# Building a binder for a putative metallopeptidase, round by round

Target, a putative phage metallopeptidase domain-containing protein from Archaea: MPIKYEGAEDIMARLVDIATAINMVHVRFSGVYAFRSRGSGSRGTIARCHALSKIWQKALGIKAVYIIEVISERFDRMSREEQDKVLIHELMHIPKSFGGGFIHHNLVNERNVNKLYTLYKQNQKMKSI

Starting binder, 63 residues: MSLFDKSEAMIALAVAMIAAHDEIDKLRQAGQFKAAKKLLSKLNFSKTYSYNEDGKDISPDEQ

Predicted complex (target, then binder):
């Protein structure tokens, strides 16, 4: 079956909520797009963070862009907590420069994701009160 | 470029990025590293991190 894709407004709203709660002030959400995909040919992939190259930024006359993709058949089966951690993981790849590069996976690790998840849940409780 | 609807152009690019990097991930997982590297070298419009459910992160520079 060919891969199917769709824009994911619910994922976008979650990314904004998370980034706000953990003070990722460098994430410019006019430059972030969220997608769901189905029918991935890969094994075990749950999410991807794509960055548009600088050549294409210049060709289109736009600033840096990041695409956060969740693979529905794997992501949607996860608990809400695990889904939040996946989204935090993808956001952590976006550097403060917001320039189309990535923070390397040696800094985007389970320990750091769990720290930010704890912060997210703390600040989420504060806002809901 | 101001004549393009930004969201329409980005939807088209996002679809292309997703399809291309899914194929690259499939090729890598099949051990076809030369084919994956060749496809990646032809794709100059995006770089991608792929996150697996086992906790592994596949960097755009892994070839």
């Amino acid at each position: 079956m060919p891969i199917k894709y769709e824009g994911a407004e619910d994922i976008m709203a979650r990314l904004v909520d998370i980034a706000t709660a953990i003070n990722m002030v460098h994430v410019r959400f006019s430059g972030v797009y969220a997608f769901r995909s189905r029918g991935s040919g890969s094994r075990g992939t749950i999410a991807r963070c794509h960055a548009l190259s600088k050549i294409w930024q210049k060709a289109l006359g736009i600033k840096a862009v990041y695409i956060i993709e969740v693979i529905s058949e794997r992501f949607d089966r996860m608990s809400r907590e695990e889904q939040d951690k996946v989204l935090i993981h993808e956001l952590m790849h976006i550097p403060k420069s917001f320039g189309g590069g990535f923070i390397h996976h040696n800094l985007v690790n389970e320990r750091n994701v769990n720290k930010l998840y704890t912060l997210y849940k703390q600040n989420q409780k504060m806002k809901s009160i | 470029m101001s004549l393009f609807d930004k969201s329409e152009a980005m939807i088209a690019l996002a679809v292309a990025m997703i399809a291309a990097h899914d194929e690259i991930d499939k090729l890598r997982q099949a051990g076809q590293f030369k084919a994956a590297k060749k496809l990646l070298s032809k794709l100059n419009f995006s770089k991608t991190y792929s996150y697996n459910e086992d906790g592994k992160d596949i960097s755009p520079d892994e070839q």

The target's sequence carries the HExxH motif typical of zinc metallopeptidases, here His89 to His93. The binder sits against a greasy patch (target Tyr5, Tyr33, Phe35, Leu52, Trp56, Val65, Ile67), a polar, arginine-bearing stretch (Ser40 to Arg48) and a cluster of histidines (His89, His93, His105). Its first helix covers the greasy patch and reaches the arginines. Its first strand, around Lys47 to Asn52, pairs with the target strand running from Thr45 to Leu52.

Structures here are computed models, and whether a mutation strengthens, weakens or preserves binding is likewise a computed judgment, not a measurement. Each round tests two mutations on the incumbent, the best design so far, which is at first the starting binder.

## Round 1: methionine 17 to lysine, alanine 19 to leucine

Binder Met17 lies on target His50 and Leu52, while Ala19 only grazes target Tyr5. Can the helix take a charge at 17 and more bulk at 19?

Result: The modelled interaction gets much weaker, and the incumbent stays. The variant's pose is too uncertain to read contacts from. A likely reason is that lysine's charge suits Leu52 poorly.

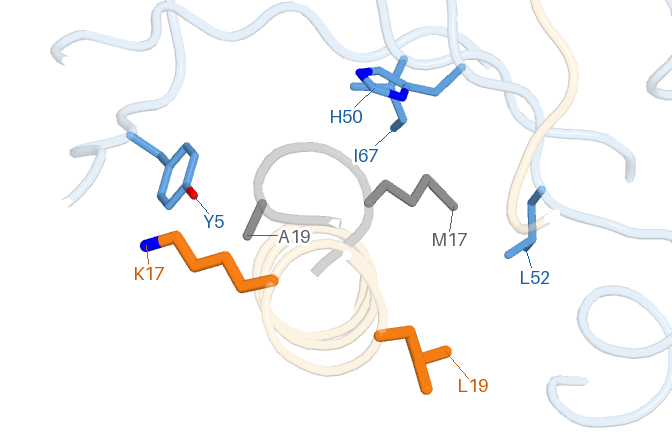
Methionine 17 to lysine and alanine 19 to leucine, laid onto the earlier design's pose, with the old side chains gray, the new ones orange and target Tyr5, His50, Leu52 and Ile67 blue. In every panel, a dashed line is a polar contact in that particular model; a bond that most other predictions lack is treated as absent in the text.

## Round 2: tyrosine 49 to glutamine, aspartate 57 to glycine

Binder Tyr49 packs against target His93, Phe102 and His105 and hydrogen-bonds to His105. Binder Asp57 hydrogen-bonds to target His89 and His93. What if both are replaced?

Result: The pair is predicted to be harmful, and the incumbent stays. Again the model gives no trustworthy placement. Glycine has no side chain to offer the histidines, and glutamine lacks an aromatic ring, so lost contacts probably matter.

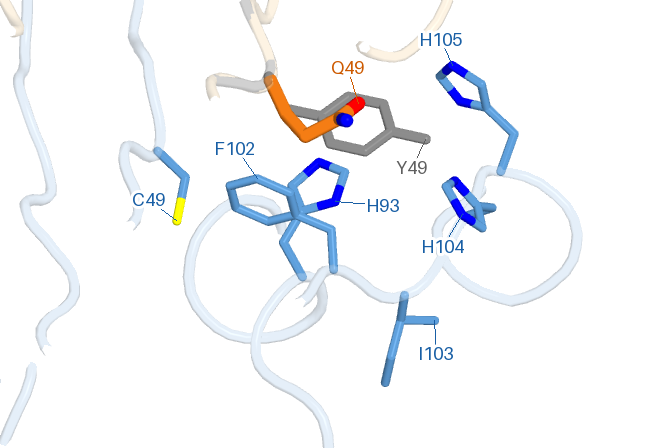
Tyrosine 49 to glutamine near target Cys49, His93, Phe102, Ile103, His104 and His105.

## Round 3: isoleucine 18 to alanine, lysine 47 to asparagine

Binder Ile18 touches target Phe35, His50 and Glu69. Lys47 pairs backbone to backbone with target Ala51 and packs on Phe102. Does trimming both side chains cost anything?

Result: The variant underperforms the incumbent in silico, so it is dropped. Asn47 keeps both contacts, but Ala18 now reaches only target Tyr5. Lost greasy bulk at 18 is the likelier reason.

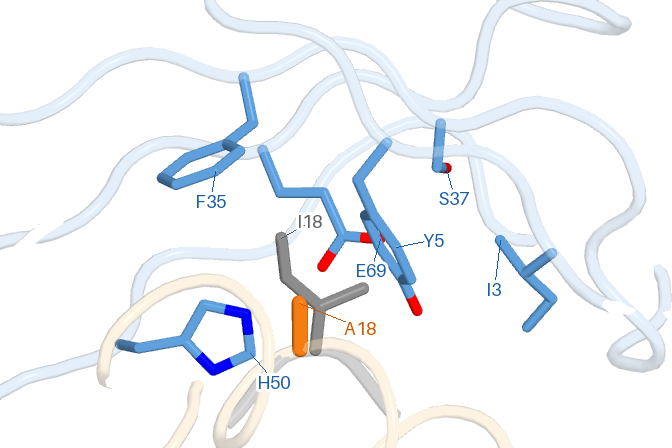
Isoleucine 18 to alanine near target Ile3, Tyr5, Phe35, Ser37, His50 and Glu69.

## Round 4: lysine 6 to phenylalanine, serine 59 to threonine

Binder Lys6 brushes target Ser30 and Tyr33, and Ser59 brushes target His105. Is there something to gain at these edges?

Result: The pair is predicted to be harmless, with no real change, and the incumbent stays. Phe6 finds target Ile62, while Thr59 holds no steady contact. Neither original side chain was doing much, which may be why little changes.

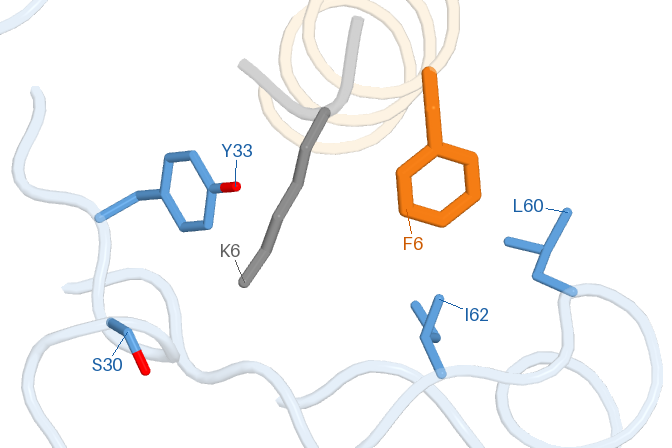
Lysine 6 to phenylalanine near target Ser30, Tyr33, Leu60 and Ile62.

## Round 5: methionine 10 to isoleucine, leucine 40 to tyrosine

Binder Met10 packs on target Tyr33 and Val65. Leu40, on the second helix, has no steady target contact. Can a branched side chain at 10 and an aromatic one at 40 do better?

Result: The pair is predicted to be helpful and becomes the incumbent. Ile10 keeps both contacts and adds target Ile62; Tyr40 still touches nothing on the target. The extra greasy contact may contribute, but the two mutations cannot be separated.

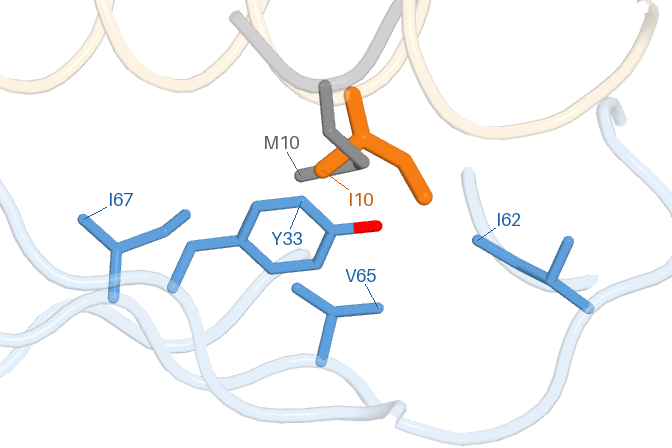
Methionine 10 to isoleucine near target Tyr33, Ile62, Val65 and Ile67.

## Round 6: alanine 14 to methionine, isoleucine 18 to asparagine

Ile10 and Tyr40 are now carried forward. Binder Ala14 packs on target Phe35 and Ile67, and Ile18 on target Ile3, Phe35 and Glu69. What happens with more bulk at 14 and a polar group at 18?

Result: The modelled interaction gets much weaker, and the incumbent stays. Met14 adds target Tyr5, and Asn18 hydrogen-bonds to Glu69 but leaves Phe35. A polar side chain probably suits this greasy surface poorly.

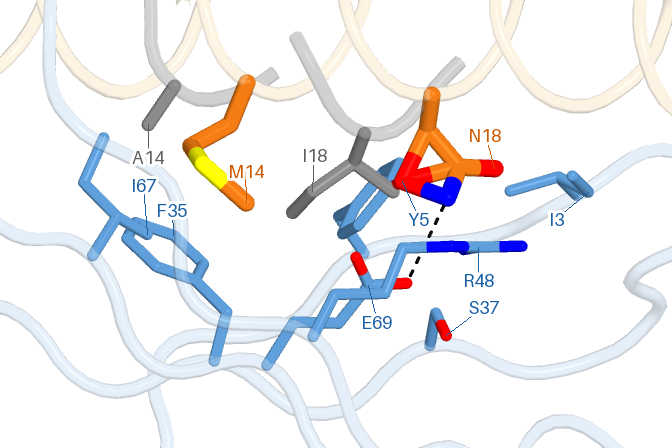
Isoleucine 18 to asparagine and alanine 14 to methionine near target Ile3, Tyr5, Phe35, Ser37, Arg48, Ile67 and Glu69.

## Round 7: leucine 13 to methionine, asparagine 52 to tyrosine

Binder Leu13 packs on target Leu52 and Trp56. Asn52 packs on target Gly44 and hydrogen-bonds to the backbone of Arg43. Would larger side chains grip better?

Result: No; the variant falls far short of the incumbent in silico and is dropped. Met13 keeps Trp56 but loses Leu52, while Tyr52 swaps its hydrogen bond for packing on Thr45. These modest shifts do not fully explain so large a drop.

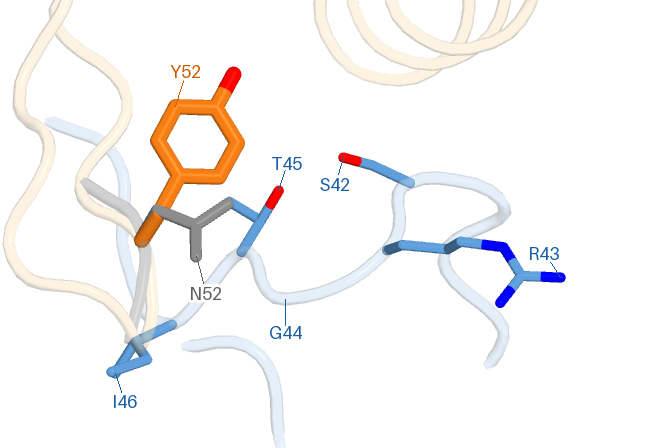
Asparagine 52 to tyrosine near target Ser42, Arg43, Gly44, Thr45 and Ile46.

## Round 8: aspartate 25 to proline, tyrosine 49 to phenylalanine

Binder Asp25 forms a salt bridge with target Arg48. Tyr49 packs among target His93, Phe102 and His105, with hydrogen bonds to His105. Can the design spare the acid and the hydroxyl?

Result: The pair is predicted to be very harmful, and the incumbent stays. Pro25 touches only target Ser42. Phe49 still packs on His93 and Phe102, but its hydrogen bonds to His105 are gone. Losing polar partners at both sites is a plausible reason.

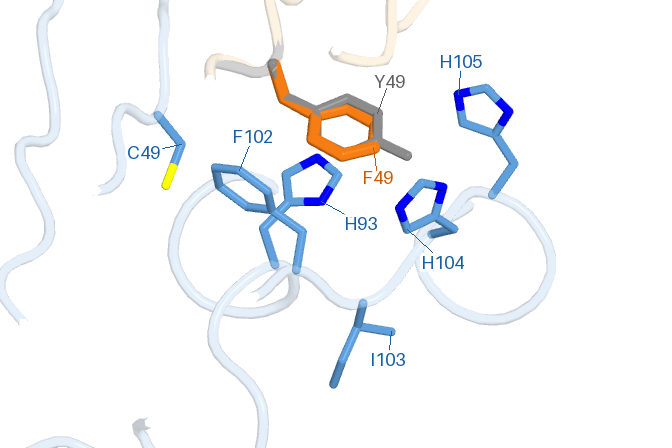
Tyrosine 49 to phenylalanine near target Cys49, His93, Phe102, Ile103, His104 and His105.

## Round 9: lysine 26 to leucine, aspartate 57 to asparagine

Binder Lys26 rests on target Gly41, and Asp57 hydrogen-bonds to target His89 and His93. Is a neutral side chain enough at each position?

Result: The modelled interaction gets much weaker, so the incumbent holds. Leu26 still rests on Gly41, but Asn57 keeps only packing on His105. Removing the negative charge beside the histidines may be the cause.

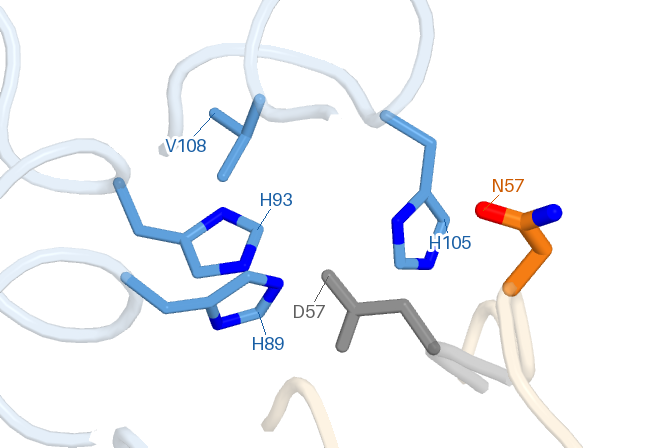
Aspartate 57 to asparagine near target His89, His93, His105 and Val108.

## Round 10: alanine 14 to phenylalanine, tyrosine 49 to phenylalanine

Binder Ala14 packs on target Phe35 and Ile67, and Tyr49 sits in its histidine pocket as before. Can a large ring at 14 pay for the hydroxyl lost at 49?

Result: It does not; the variant underperforms by a wide margin, and the incumbent stays. Phe14 adds target Tyr33 and Val65, yet Ile10 loses Tyr33 and Ile62, and Phe49 loses the His105 hydrogen bonds. Extra bulk at 14 probably crowds its neighbor.

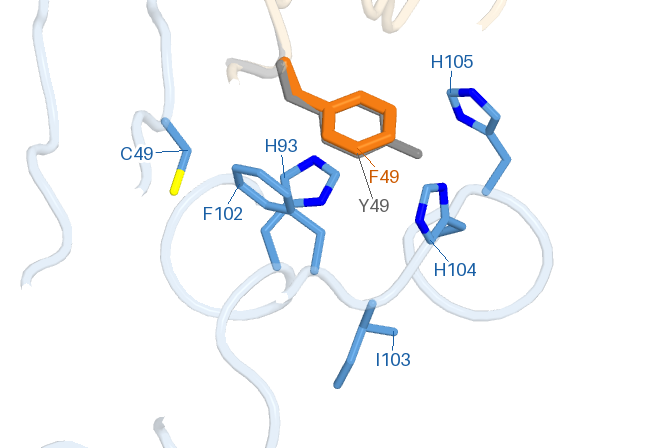
Tyrosine 49 to phenylalanine near target Cys49, His93, Phe102, Ile103, His104 and His105.

## Round 11: lysine 47 to valine, aspartate 57 to lysine

Binder Lys47 pairs through its backbone with target Ala51, and Asp57 hydrogen-bonds to target His89 and His93. What does a greasy residue do at 47, and a reversed charge at 57?

Result: The pair is predicted to be very harmful, and the incumbent stays. Val47 packs on Phe102 but loses the backbone pairing, and Lys57 has no steady contact. A positive charge probably suits the histidine cluster badly.

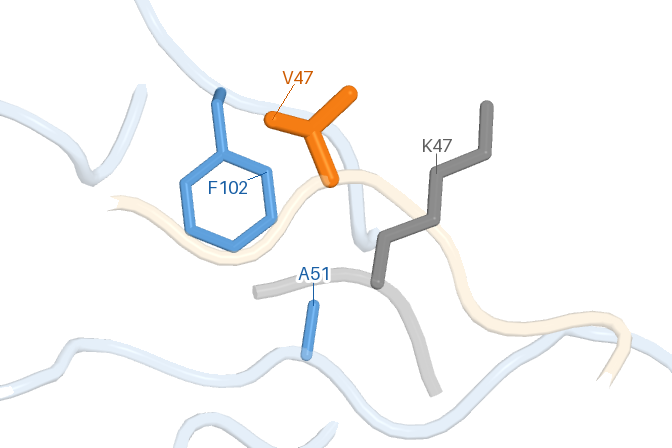
Lysine 47 to valine near target Ala51 and Phe102.

## Round 12: alanine 19 to glutamate, serine 46 to proline

Binder Ala19 skims target Ile3, and Ser46 skims target Ala51 and Ser53. Are such lightly used positions free to change?

Result: Not in this pairing: the modelled interaction gets much weaker, and the incumbent stays. Glu19 packs on target Tyr5, and Pro46 touches nothing steadily. Elsewhere, binder Asp22 loses its salt bridge with target Arg48, a likely part of the cost.

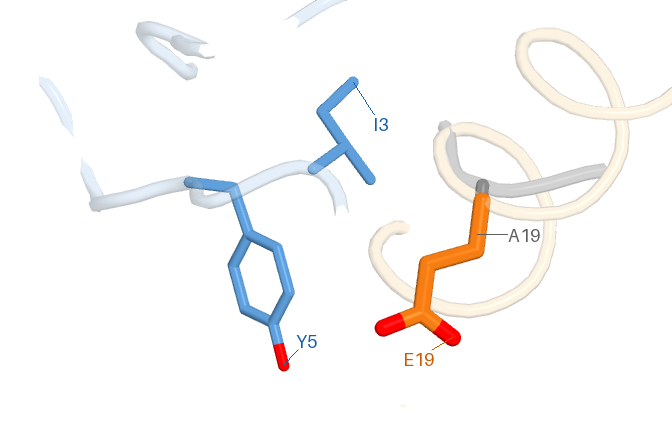
Alanine 19 to glutamate near target Ile3 and Tyr5.

## Round 13: leucine 13 to alanine, tyrosine 51 to asparagine

Binder Leu13 packs on target Leu52 and Trp56. Tyr51 pairs with the target strand at Ile46 and Ala47, and its side chain packs on Ile46, Val86 and His89. Can both shrink?

Result: The variant ranks far below the incumbent in silico and is dropped. Its modelled placement is unreliable, so new contacts cannot be read. Both mutations remove greasy surface, which probably hurts.

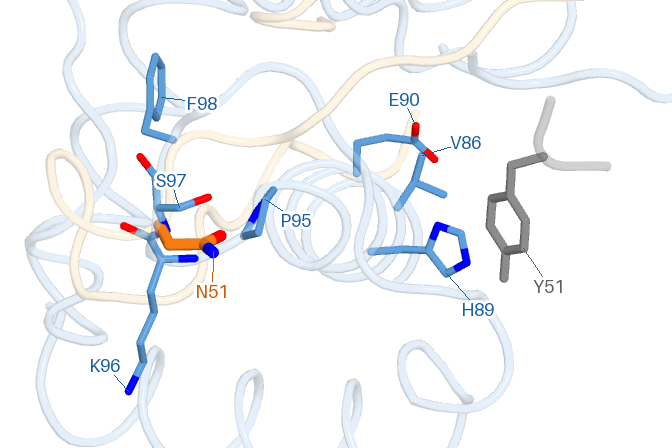
Tyrosine 51 to asparagine, laid onto the earlier design's pose, near target Val86, His89, Glu90, Pro95, Lys96, Ser97 and Phe98.

## Round 14: histidine 21 to glutamine, aspartate 25 to asparagine

Binder His21 packs on target His50, and Asp25 forms a salt bridge with target Arg48. Do neutral amides serve as well?

Result: About as well; the pair is predicted to be harmless, and the incumbent stays. Gln21 packs on Arg48 and His50, and Asn25 hydrogen-bonds to Arg48. Keeping polar contact with the arginine may be enough here.

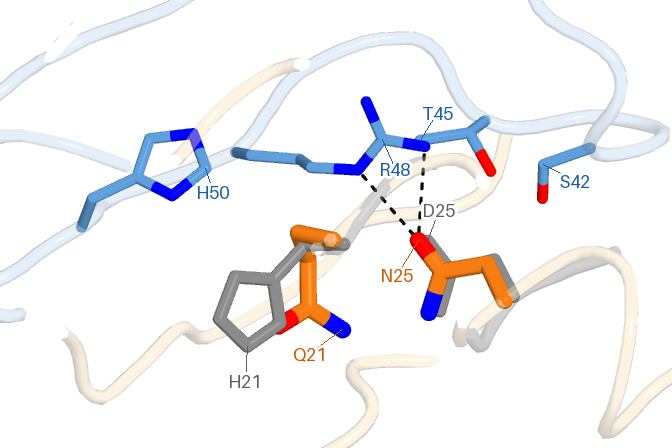
Aspartate 25 to asparagine and histidine 21 to glutamine near target Ser42, Thr45, Arg48 and His50.

## Round 15: aspartate 22 to isoleucine, aspartate 57 to glutamine

Binder Asp22 hydrogen-bonds to target Ser40 and the backbone of Gly41, and forms a salt bridge with Arg48. Asp57 hydrogen-bonds to target His89 and His93. Are these acids replaceable?

Result: The pair is predicted to be harmful, and the incumbent stays. Gln57 keeps both histidine bonds and adds one to the backbone of Val108, but Ile22 makes only glancing contact. An uncharged, greasy side chain cannot replace the salt bridge, a likely reason.

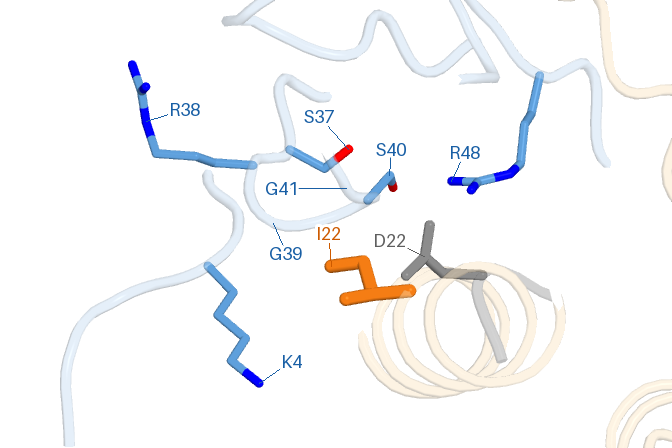
Aspartate 22 to isoleucine near target Lys4, Ser37, Arg38, Gly39, Ser40, Gly41 and Arg48.

## Round 16: aspartate 25 to glutamate, glutamine 29 to aspartate

Binder Asp25 forms a salt bridge with target Arg48. Gln29 packs on target Ser42 and Arg43 and hydrogen-bonds with Arg43's backbone. Does moving to a longer acid at 25 and a new acid at 29 help?

Result: The variant outperforms the incumbent in silico and replaces it. Glu25 keeps the salt bridge and adds a hydrogen bond to Thr45, while Asp29 keeps the old contacts. Acids near target arginines are a plausible reason, though the pair cannot be split.

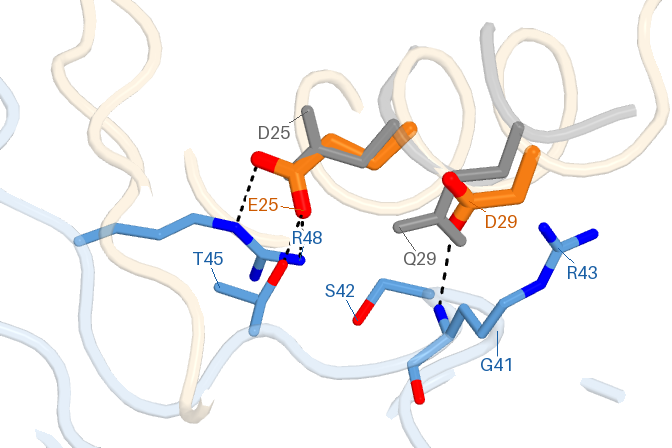
Glutamine 29 to aspartate and aspartate 25 to glutamate near target Gly41, Ser42, Arg43, Thr45 and Arg48.

## Round 17: asparagine 44 to proline, glutamate 53 to proline

Glu25 and Asp29 now join Ile10 and Tyr40 in the incumbent. Binder Asn44 bonds through its backbone to target Ser53, and Glu53 pairs backbone to backbone with target Gly44. Can prolines stiffen these loops?

Result: The modelled interaction gets much weaker, and the incumbent stays. Pro44 packs on Trp56 and Pro53 on Ile46, but both backbone links vanish. Proline's limited backbone hydrogen bonding is the likely reason.

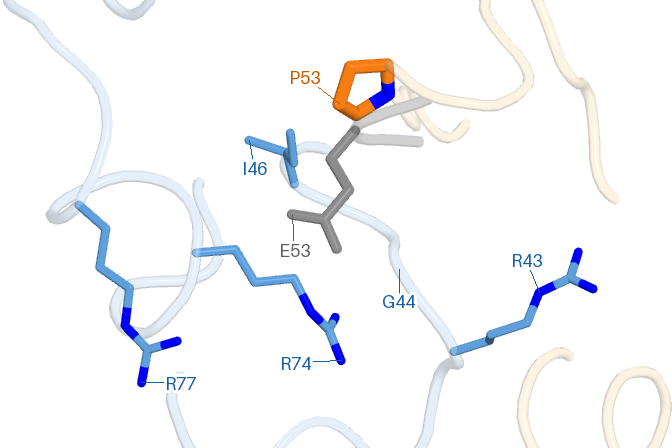
Glutamate 53 to proline near target Arg43, Gly44, Ile46, Arg74 and Arg77.

## Round 18: isoleucine 18 to glutamate, threonine 48 to tyrosine

Binder Ile18 packs on target Ile3, Phe35, His50 and Glu69. Thr48 packs on target Arg48 and His50 and hydrogen-bonds to His50. Will an acid at 18 and a ring at 48 fit?

Result: The pair is predicted to be very harmful, and the incumbent stays. No reliable placement emerges. Glutamate brings a negative charge to greasy neighbors and to target Glu69, a probable clash of character.

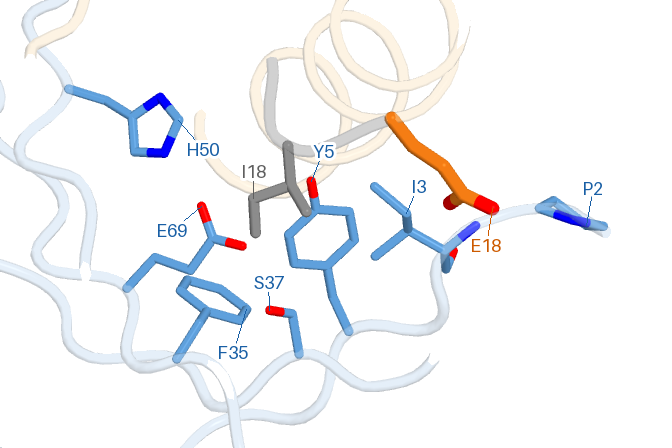
Isoleucine 18 to glutamate near target Pro2, Ile3, Tyr5, Phe35, Ser37, His50 and Glu69.

## The best design

The overall best is the incumbent from round 16, carrying Ile10, Glu25, Asp29 and Tyr40. Its modelled interaction is much stronger than the starting binder's.

Final binder: MSLFDKSEAIIALAVAMIAAHDEIEKLRDAGQFKAAKKLYSKLNFSKTYSYNEDGKDISPDEQ

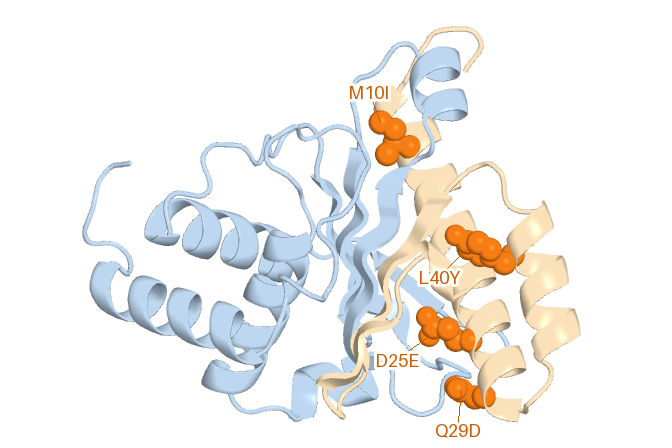
The whole final complex, with the target pale blue, the binder pale orange and the side chains that differ from the start shown as orange spheres.

## What this target wants from a binder

Every round changes two residues, so these lessons are what the predictions favor, not proof about single positions.

Along the first helix, the predictions favor greasy side chains facing the greasy patch: isoleucine at 10, leucine at 13 and isoleucine at 18. Alanine, asparagine and glutamate at 18 all appear in weaker variants. Position 14 seems to prefer small alanine, since both larger replacements come with large losses.

Facing the target's arginines, polar or acidic side chains fit best. Keep aspartate at 22. Position 25 accepts asparagine, and glutamate there comes with a gain alongside aspartate at 29.

At the histidines, keep tyrosine at 49, with both ring and hydroxyl, and aspartate at 57. All four replacements at 57 sit in weaker variants, even glutamine, which keeps the hydrogen bonds.

Finally, protect the backbone pairing from 44 to 53 and avoid prolines there. Light contact is no guarantee of freedom: changes at 6 and 59 look harmless, but both variants altered at 19 fare badly.